User: The target is a type II toxin-antitoxin system RelE/ParE family toxin from Phascolarctobacterium: MNVLQKRTFKQAYKKLYPSEKYVVDCEIKKLLENPEIGVQKKQDLRGVYVHKFYITNTLYLLAYTYDPVTLRLILLGVHENFYKNLKIAIK

The starting design is an antibody Fv: VH: EVQLVQSGAEVKKPGESLKISCKGSGYTLTSYLFGWVRQMPGKGLEWMGIISPSNSQIRYSPSFQGQVTISADKSISTAYLQWSSLKASDTAMYYCARQRRLNGEEIFWGQGTLVTVSS VL: DIVMTQSPDSLAVSLGERATINCKSSQSLDNFFEFLKGLAWYQQKPGQPPKLLIYWDSKRASGVPDRFSGSGSGTDFTLTISSLQAEDVAVYYCQQSYSVPYTFGQGTKVEIK

The predicted pose of the binder on its target:
Amino acid sequence: MNVLQKRTFKQAYKKLYPSEKYVVDCEIKKLLENPEIGVQKKQDLRGVYVHKFYITNTLYLLAYTYDPVTLRLILLGVHENFYKNLKIAIK
Amino acid sequence: EVQLVQSGAEVKKPGESLKISCKGSGYTLTSYLFGWVRQMPGKGLEWMGIISPSNSQIRYSPSFQGQVTISADKSISTAYLQWSSLKASDTAMYYCARQRRLNGEEIFWGQGTLVTVSS
Amino acid sequence: DIVMTQSPDSLAVSLGERATINCKSSQSLDNFFEFLKGLAWYQQKPGQPPKLLIYWDSKRASGVPDRFSGSGSGTDFTLTISSLQAEDVAVYYCQQSYSVPYTFGQGTKVEIK
């Protein structure tokens, strides 16, 4: 099982409180079960998926790619500027 | 409830082709990844490869790359393992396993297909 | 490829006694996420397909009795059967799922003494 993390994901994850990390861990477990639950993106984000979930009252987005044996975590953040930052992160 | 039913035992001669199958029931093929595992007589388990039913992506063990073909037909929830030219050393039990992507919590195994290759 | 080495190759244990099986990987299986260790244990009874016992090193699969437990980190992992039952006679395999190919250990045969 290969779960790889880009620096952009690691930086955001490490800033989370323990209770927030727990929620993110649970959502990653869901992706490990079925990576198709995210919305596949198009055009310059082709091949990238985005999974949305709440931590308390805040909507978070998790951008990732996957193949049969690898889940690659790209970016975790809130909606504001998320897609702008995602386009930068995949370059 | 969830079952993987493999095709029946095969007795073959060297040089013959073979395609064995693994049909999942109770779920669509696109919900899980199908893996293949070899067990030679009296030996341990060997991971051969995996196929993602949703996009037909395949990953092979390097030892089996070019030696077998893994495929799937998602319309009938079936995965396949295929040889173009069997060798006596291909004699083994072949298992399919339905694996959740990167999560080992729910793994279902087929009953196995015994393939015997002898002159 | 990551080599998985089990010890012992075979083990004879009296009913109700503890059985301990070790598995060593040729490289660390630690992950960025602590919950996500790429190590699983399987049981294969004679004439049957393998059955998942433990995944992520220590998590019991659904329906697996409490007497089965897994532990470990880095390169060293252990499957423990706290009180061996007659139905536990089988070959046990560890498997790493850290990197392709997902290699198995050579197996450990457990028998009643």
């Amino acid at each position: 099982m290969n779960v790889l993390q880009k620096r952009t994901f690691k930086q955001a994850y490490k800033k989370l409180y323990p209770s927030e990390k727990y929620v993110v861990d649970c959502e990653i477990k869901k992706l490990l079960e079925n990576p198709e639950i995210g919305v596949q993106k198009k055009q310059d984000l082709r091949g990238v998926y985005v999974h949305k979930f709440y931590i308390t009252n805040t909507l978070y987005l998790l951008a990732y790619t996957y193949d049969p044996v690898t889940l690659r975590l790209i970016l975790l953040g809130v909606h504001e500027n998320f897609y702008k930052n995602l386009k930068i992160a995949i370059k | 409830e969830v079952q993987l039913v493999q095709s029946g035992a095969e007795v073959k001669k060297p040089g013959e082709s073979l395609k064995i199958s693994c049909k999942g029931s109770g779920y669509t093929l696109t919900s899980y990844l199908f893996g293949w595992v070899r067990q030679m007589p009296g030996k341990g388990l060997e991971w051969m490869g995996i196929i993602s039913p949703s996009n037909s992506q395949i990953r092979y063990s390097p030892s089996f790359q070019g030696q077998v073909t893994i495929s799937a037909d998602k319309s009938i929830s079936t995965a396949y393992l295929q040889w173009s030219s069997l060798k006596a050393s291909d004699t083994a039990m072949y298992y399919c396993a339905r694996q959740r992507r990167l999560n080992g919590e729910e793994i279902f195994w087929g009953q196995g297909t015994l393939v015997t290759v002898s002159s | 490829d990551i080599v998985m080495t089990q010890s012992p190759d075979s083990l004879a244990v009296s009913l109700g006694e503890r059985a301990t099986i070790n598995c060593k990987s040729s490289q660390s299986l630690d992950n960025f996420f602590e919950f996500l260790k790429g190590l699983a244990w399987y049981q294969q009874k004679p004439g049957q397909p393998p059955k998942l016992l433990i995944y992520w090193d220590s998590k019991r699969a659904s329906g697996v009795p409490d007497r089965f437990s897994g532990s470990g980190s880095g390169t060293d992992f252990t499957l423990t059967i706290s009180s061996l039952q007659a139905e536990d006679v089988a070959v046990y395999y560890c498997q790493q799922s850290y990197s392709v190919p997902y290699t198995f250990g050579q197996g450990t045969k457990v028998e009643i003494k």

How does it sit on the toxin?

Reply: All structures and outcomes here are computed predictions, with no laboratory measurement behind them. Numbering runs sequentially along each chain.

Light Phe32, Phe33, Phe35 and Leu36 cover the toxin's first strand and neighboring helices, including a hydrophobic patch of target Val3, Phe9, Tyr13 and Ile28. Heavy Leu102 and light Tyr102 meet target Met1 and Val69. Heavy Arg59 and Arg100 form salt bridges with target Asp67 and Glu33, respectively.

User: What happens with heavy Leu102 to Met and light Phe35 to Leu?

Reply: The pair is predicted to weaken binding greatly. Originally, heavy Leu102 nestles among target Met1, Leu32, Val69 and Leu71, while light Phe35 lies against target Asp25 and Lys29. Both replacements stay hydrophobic, so shape may matter, but no reliable pose emerges. The starting design remains the template, the best so far and the base for further replacements.

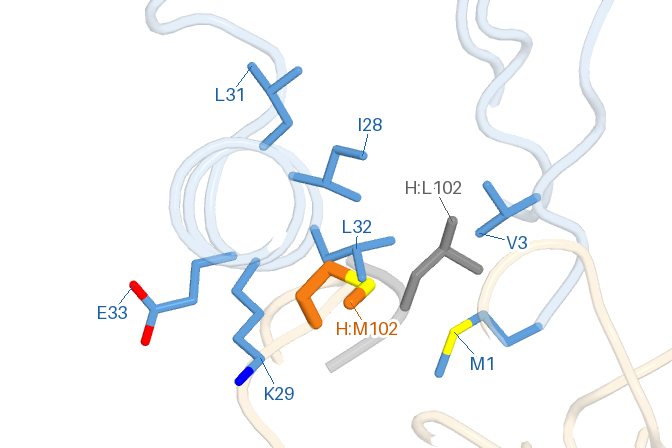
Heavy Leu102 to Met near target Met1 and Leu32, with the old side chain gray, the new one orange and target residues blue. Only one of the repeated predictions is pictured each time, with dashes for its possible hydrogen bonds; the text goes by what most predictions agree on, which may be fewer bonds.

User: How about heavy Ser31 to Trp, Ser52 to Thr and Arg59 to Trp, with light Leu36 to Pro?

Reply: That is a large predicted loss. Tryptophan cannot keep heavy Arg59's salt bridge, and proline may distort the loop where light Leu36 meets target Met1, Val3 and Leu32. The new placement is too uncertain to confirm either explanation.

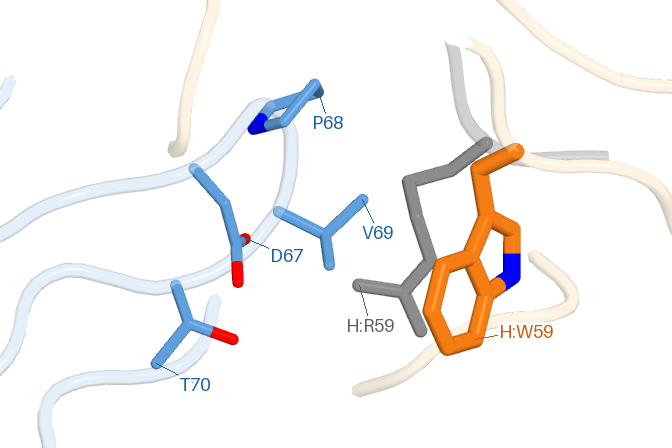
Heavy Arg59 to Trp beside target Asp67, Pro68 and Val69.

User: And heavy Arg59 to Leu and Leu102 to Ala, with light Phe33 to Tyr and Phe35 to Arg?

Reply: This design is computed to be strongly unfavorable. Its contacts cannot be read reliably, but it removes the charge facing target Asp67, shortens a well-packed leucine and makes two aromatic positions more polar. Any of these could contribute.

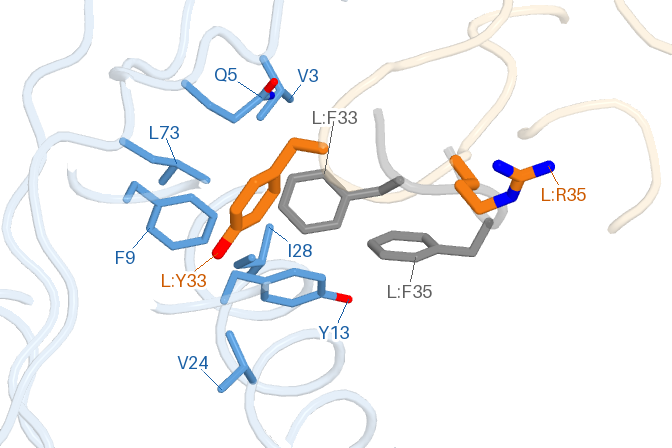
Light Phe33 to Tyr and Phe35 to Arg, with target Phe9, Tyr13 and Ile28.

User: What about heavy Arg101 to Thr and Glu105 to Pro, with light Asn31 to Asp and Trp56 to Tyr?

Reply: Binding is predicted to weaken. Heavy residue 101 moves from target Pro35 to Leu32 and Glu33, and the smaller ring at light 56 loses target Lys29. Heavy Leu102 and light Leu36 also stop packing against target Leu32. Removing heavy Glu105's negative charge near target Glu33 apparently does not compensate.

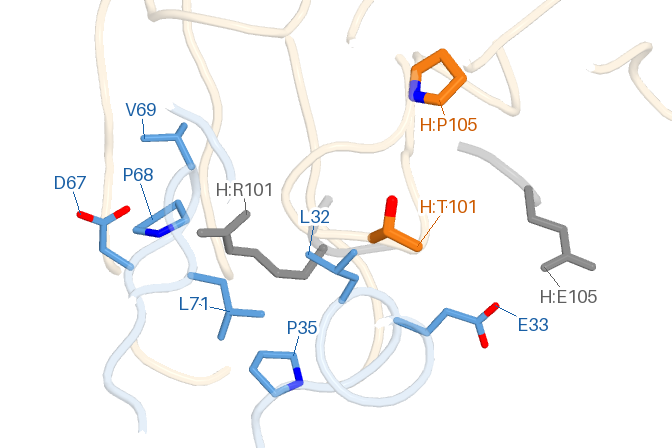
Heavy Arg101 to Thr and Glu105 to Pro, with target Leu32, Glu33 and Pro35.

User: Suppose we change heavy Thr30 to Tyr, with light Phe32 to Arg, Tyr98 to Trp and Tyr102 to Lys?

Reply: A steep loss is predicted, with no dependable pose. Light Phe32 normally rests against target Gln5, Lys10, Tyr13 and Lys14, where arginine could be repelled by the lysines. The ring that light Tyr102 presents to target Met1 and Val69 also disappears.

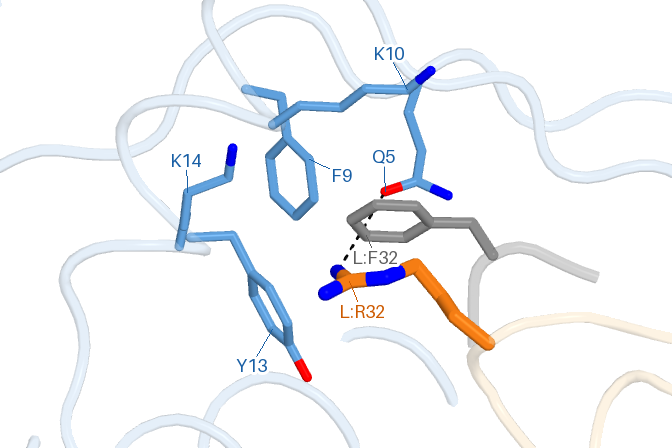
Light Phe32 to Arg near target Lys10, Tyr13 and Lys14.

User: What do light Phe33 to Tyr, Ser97 to Tyr and Tyr102 to Lys do?

Reply: They are computed to be unfavorable. Light Tyr33 keeps most of the hydrophobic patch, and light Tyr97 retains a backbone hydrogen bond to target Met1. Light Lys102 is the likelier cause, since it loses both the tyrosine's packing and its hydrogen bond to the backbone of target Val69.

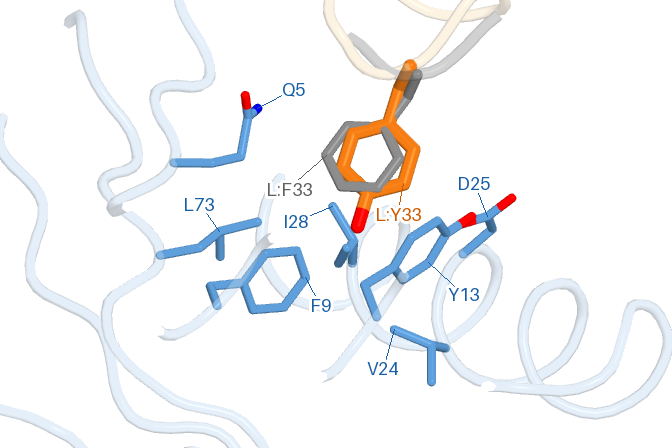
Light Phe33 to Tyr among target Phe9, Tyr13, Asp25 and Ile28.

User: And heavy Leu102 to Arg, with light Phe32 to Thr and Tyr102 to Val?

Reply: These are predicted to weaken binding. Heavy Arg102 gains a salt bridge to target Glu33 but leaves target Met1, Val69 and Leu71. Neither smaller light-chain residue keeps a steady contact, and light Phe33 slips off part of its patch. The lost packing seems to outweigh the new charge pair.

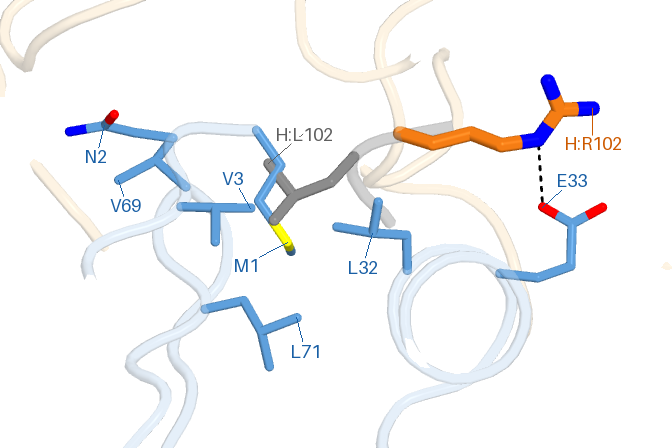
Heavy Leu102 to Arg, with target Met1, Leu32 and Glu33.

User: What about light Phe33 to Leu and Tyr98 to Trp?

Reply: This is a predicted gain, and it becomes the template. Light Leu33 keeps only target Val3 and Ile28 from the ring's broad footprint. Light Trp98 packs against target Asn2 and makes a backbone hydrogen bond there, where tyrosine only grazed it. Light Asn31 also bonds to target Asn2, and heavy Arg101 pairs with target Glu33. The loops may settle differently, though neither replacement is tested alone.

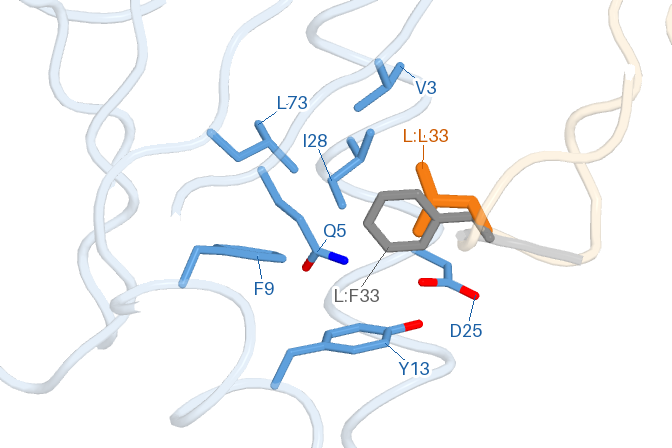
Light Phe33 to Leu near target Val3, Phe9 and Ile28.

User: Next, heavy Arg59 to Ile, with light Phe35 to Leu, Ser97 to Ala and Tyr102 to His?

Reply: Binding is predicted to weaken sharply. Heavy Ile59 touches target Pro68 and Val69 but forfeits the salt bridge to Asp67. Light Leu35 merely brushes the helix that phenylalanine covered, and light His102 lacks tyrosine's hydrogen bond to the backbone of target Met1. Both charge and reach probably matter.

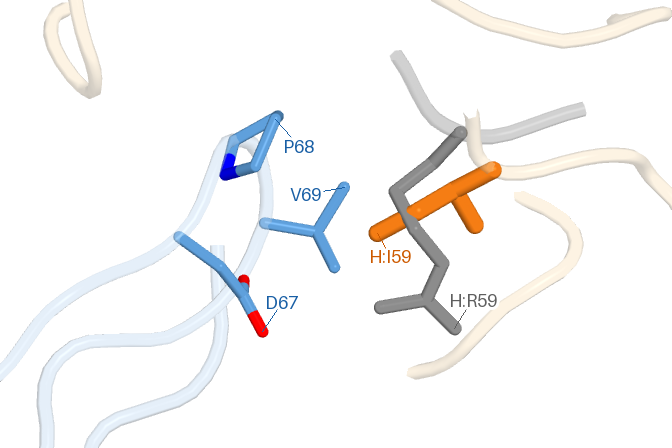
Heavy Arg59 to Ile beside target Asp67, Pro68 and Val69.

User: How do heavy Arg101 to Tyr and Asn103 to Pro fare?

Reply: Predicted binding is about unchanged, so the template stays. Heavy Tyr101 trades the salt bridge with target Glu33 for packing against Met1, Pro35, Tyr66 and Pro68, a surface suited to a ring. Heavy residue 103 shifts from target Leu32 to Met1. Meanwhile, light Asn31 loses its hydrogen bonds, perhaps offsetting any benefit.

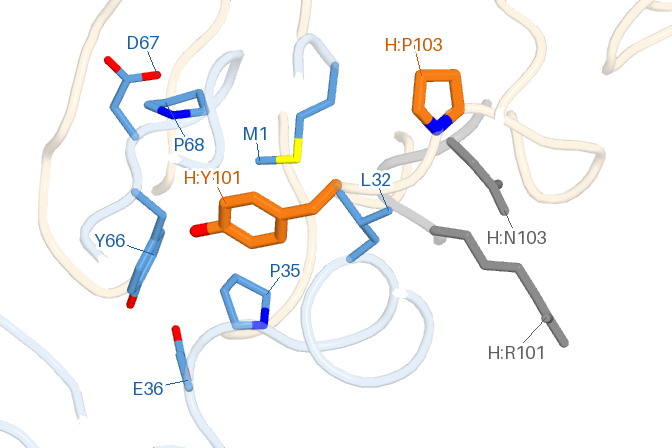
Heavy Arg101 to Tyr and Asn103 to Pro, with target Met1, Pro35, Tyr66 and Pro68.

User: And heavy Gln57 to Met with light Trp98 to Tyr?

Reply: The pair is computed to be roughly neutral and is not kept. Heavy Met57 lies against target Asp67 and Pro68 as glutamine did, and light Tyr98 preserves the contacts with target Asn2. Those contacts therefore do not require tryptophan, hinting that light Leu33 mattered more in the earlier gain.

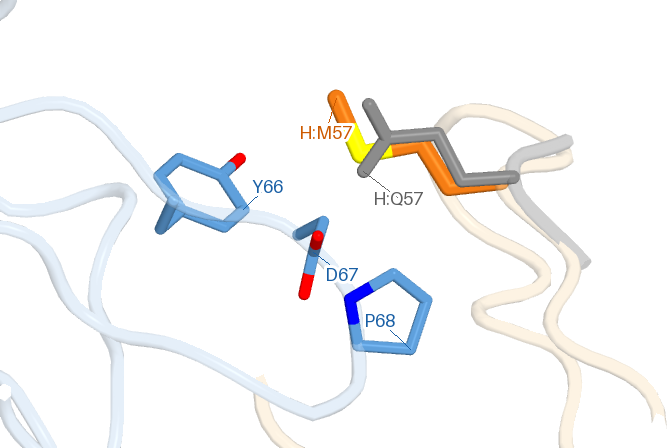
Heavy Gln57 to Met beside target Tyr66, Asp67 and Pro68.

User: What about heavy Ser31 to Gln, Ile50 to Met and Ser54 to Tyr, with light Phe32 to Ile?

Reply: The predicted loss is large. In the template, heavy Ser54 hydrogen bonds to target Glu36, and light Phe32 covers target Val3, Gln5 and Phe9. A bulky tyrosine and a branched isoleucine may fit these sites poorly, but there is no trustworthy pose to check.

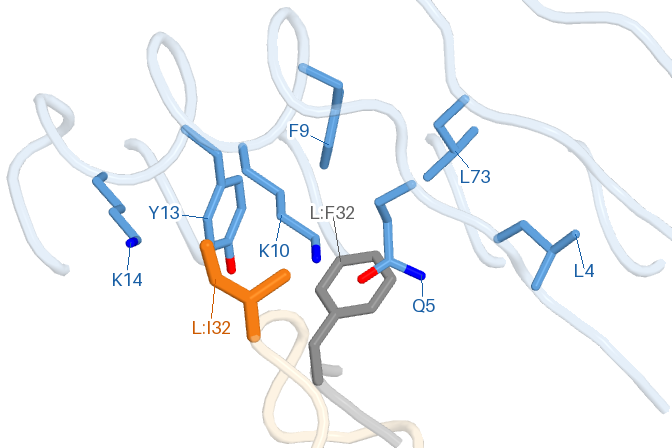
Light Phe32 to Ile near target Gln5, Phe9 and Tyr13.

User: And light Leu33 to Val, Leu36 to Pro and Ser97 to Gly?

Reply: Together they are computed to be highly unfavorable. Both leucines rest on target Val3 in the template. Valine shortens the reach, while proline and glycine could alter the loop backbones. This is inference, because the antibody's placement is unresolved.

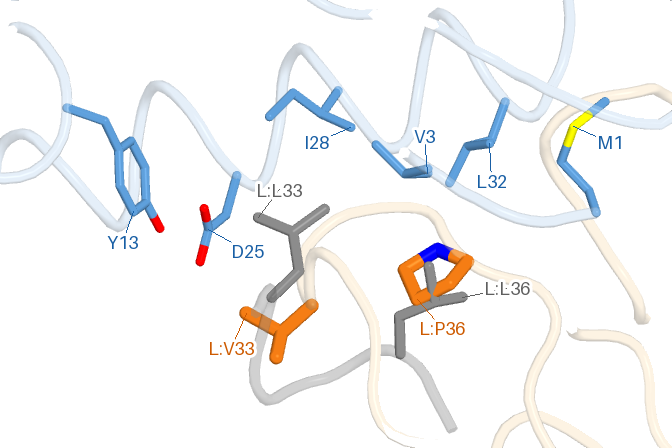
Light Leu33 to Val and Leu36 to Pro, with target Val3, Ile28 and Leu32.

User: What follows from heavy Arg101 to Tyr, with light Asp57 to Ile, Trp98 to Tyr and Val100 to Ala?

Reply: This design is predicted to strengthen binding and becomes the template. Heavy Tyr101 again exchanges its salt bridge for target Met1, Pro35, Tyr66 and Pro68. Light Tyr98 bonds backbone to backbone with target Asn2, light Ala100 still touches target Val69, and light 57 has no steady contact before or after. Since heavy Tyr101 also appeared in a neutral design, its packing alone does not settle the explanation.

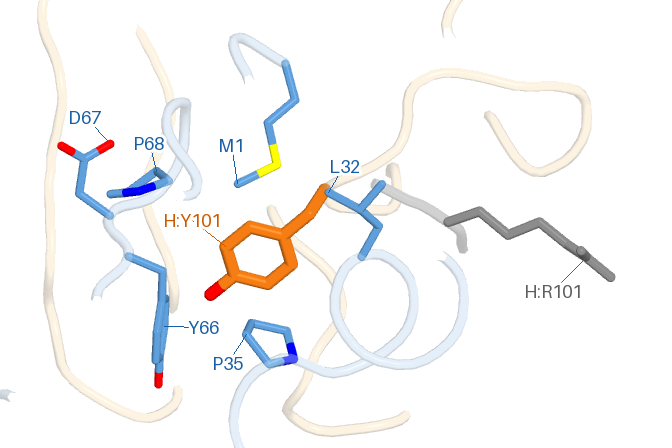
Heavy Arg101 to Tyr among target Met1, Pro35, Tyr66 and Pro68.

User: How about heavy Ser52 to Lys and Leu102 to Ala, with light Asn31 to Asp?

Reply: A large loss is predicted. Alanine probably cannot reproduce heavy Leu102's packing against target Leu32, and the other replacements add charges at marginal contacts. Without a reliable pose, the cause stays open.

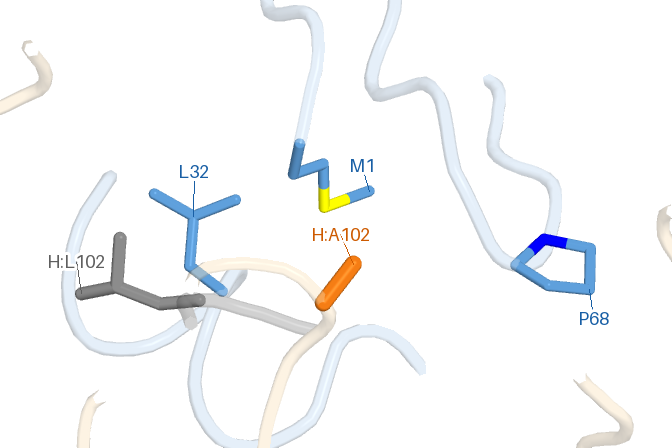
Heavy Leu102 to Ala near target Met1, Leu32 and Pro68.

User: And heavy Ser31 to Arg and Tyr101 to Ala, with light Leu36 to Phe?

Reply: They are predicted to weaken binding substantially. Heavy Ala101 only skims the target, giving up the tyrosine's broad packing, which is the most plausible cause. Heavy Arg31 reaches target Asn34, and light Phe36 keeps target Val3 while exchanging Leu32 for Met1.

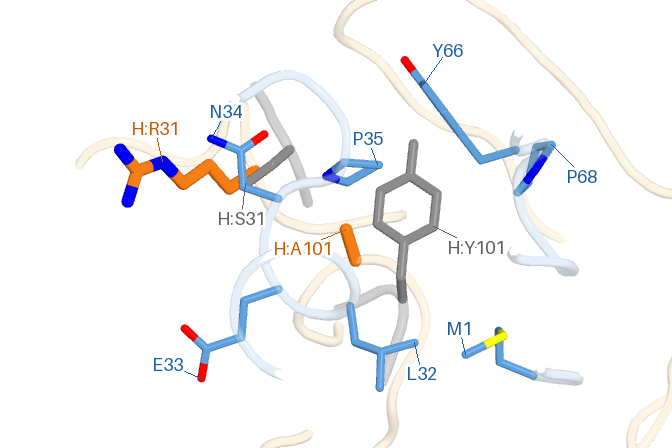
Heavy Tyr101 to Ala and Ser31 to Arg, with target Asn34, Pro35, Tyr66 and Pro68.

User: What about heavy Gln57 to Met and Arg100 to Lys, with light Gly38 to Asn?

Reply: The combination is computed to be favorable, making it the template. Heavy Lys100 forms a salt bridge with target Glu33, which arginine only packed against in the preceding template. Heavy Met57 swaps a hydrogen bond to the backbone of target Tyr66 for packing, while heavy Asn55 gains a bond to that tyrosine. Light Asn38 just grazes target Met1. Heavy Met57 was earlier part of a neutral pair, so the lysine may contribute, though nothing isolates it.

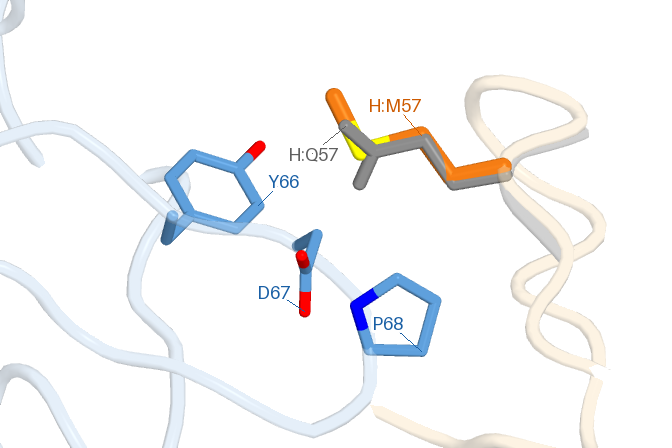
Heavy Gln57 to Met, with target Tyr66, Asp67 and Pro68.

User: And heavy Thr30 to Ser, with light Asn31 to His and Phe32 to Leu?

Reply: That gives a predicted loss. Light His31 touches target Val3 but drops asparagine's hydrogen bond to its backbone. Light Leu32 scarcely reaches target Gln5, whereas phenylalanine covered Val3, Gln5 and Phe9. Heavy Ser30 is peripheral, so the light-chain replacements are the likelier cause.

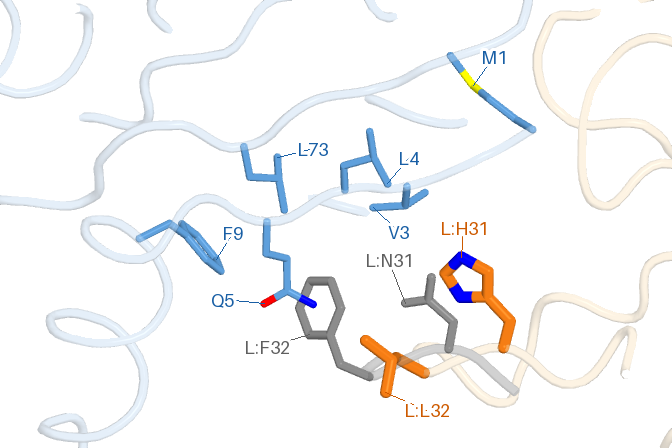
Light Phe32 to Leu and Asn31 to His near target Val3, Gln5 and Phe9.

User: Which design is best overall?

Reply: It is the current template: VH: EVQLVQSGAEVKKPGESLKISCKGSGYTLTSYLFGWVRQMPGKGLEWMGIISPSNSMIRYSPSFQGQVTISADKSISTAYLQWSSLKASDTAMYYCARQKYLNGEEIFWGQGTLVTVSS VL: DIVMTQSPDSLAVSLGERATINCKSSQSLDNFLEFLKNLAWYQQKPGQPPKLLIYWISKRASGVPDRFSGSGSGTDFTLTISSLQAEDVAVYYCQQSYSAPYTFGQGTKVEIK

It carries heavy Gln57 to Met, Arg100 to Lys and Arg101 to Tyr, plus light Phe33 to Leu, Gly38 to Asn, Asp57 to Ile and Val100 to Ala. The predicted gain over the start is large, and the interface is modelled with confidence.

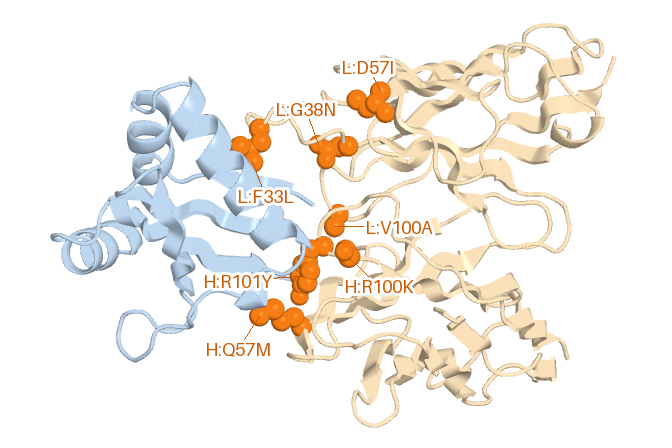
The whole final complex, with the target pale blue, the binder pale orange and side chains that differ from the start as orange spheres.

User: What does this target want from a binder?

Reply: The predictions favor well-fitted hydrophobic side chains supported by polar anchors. On the light chain, that means aromatic rings at 32 and 35, leucines at 33 and 36 against target Val3, and tyrosine at 102 against target Met1 and Val69. Light Asn31, Ser97 and Tyr98 hydrogen bond to the toxin's N-terminal backbone.

On the heavy chain, they favor tyrosine at 101 against target Pro35, Tyr66 and Pro68, with methionine fitting nearby at 57, and leucine at 102 on target Leu32. Heavy Arg59, Lys100 and Ser54 meet the acidic target residues Asp67, Glu33 and Glu36, respectively.

The predictions disfavor shrinking the rings at light 32, 35 and 102 or heavy 101, removing heavy Arg59's charge, replacing heavy Leu102, and putting proline at light 36. Because the replacements always come in groups, each of these preferences remains an inference.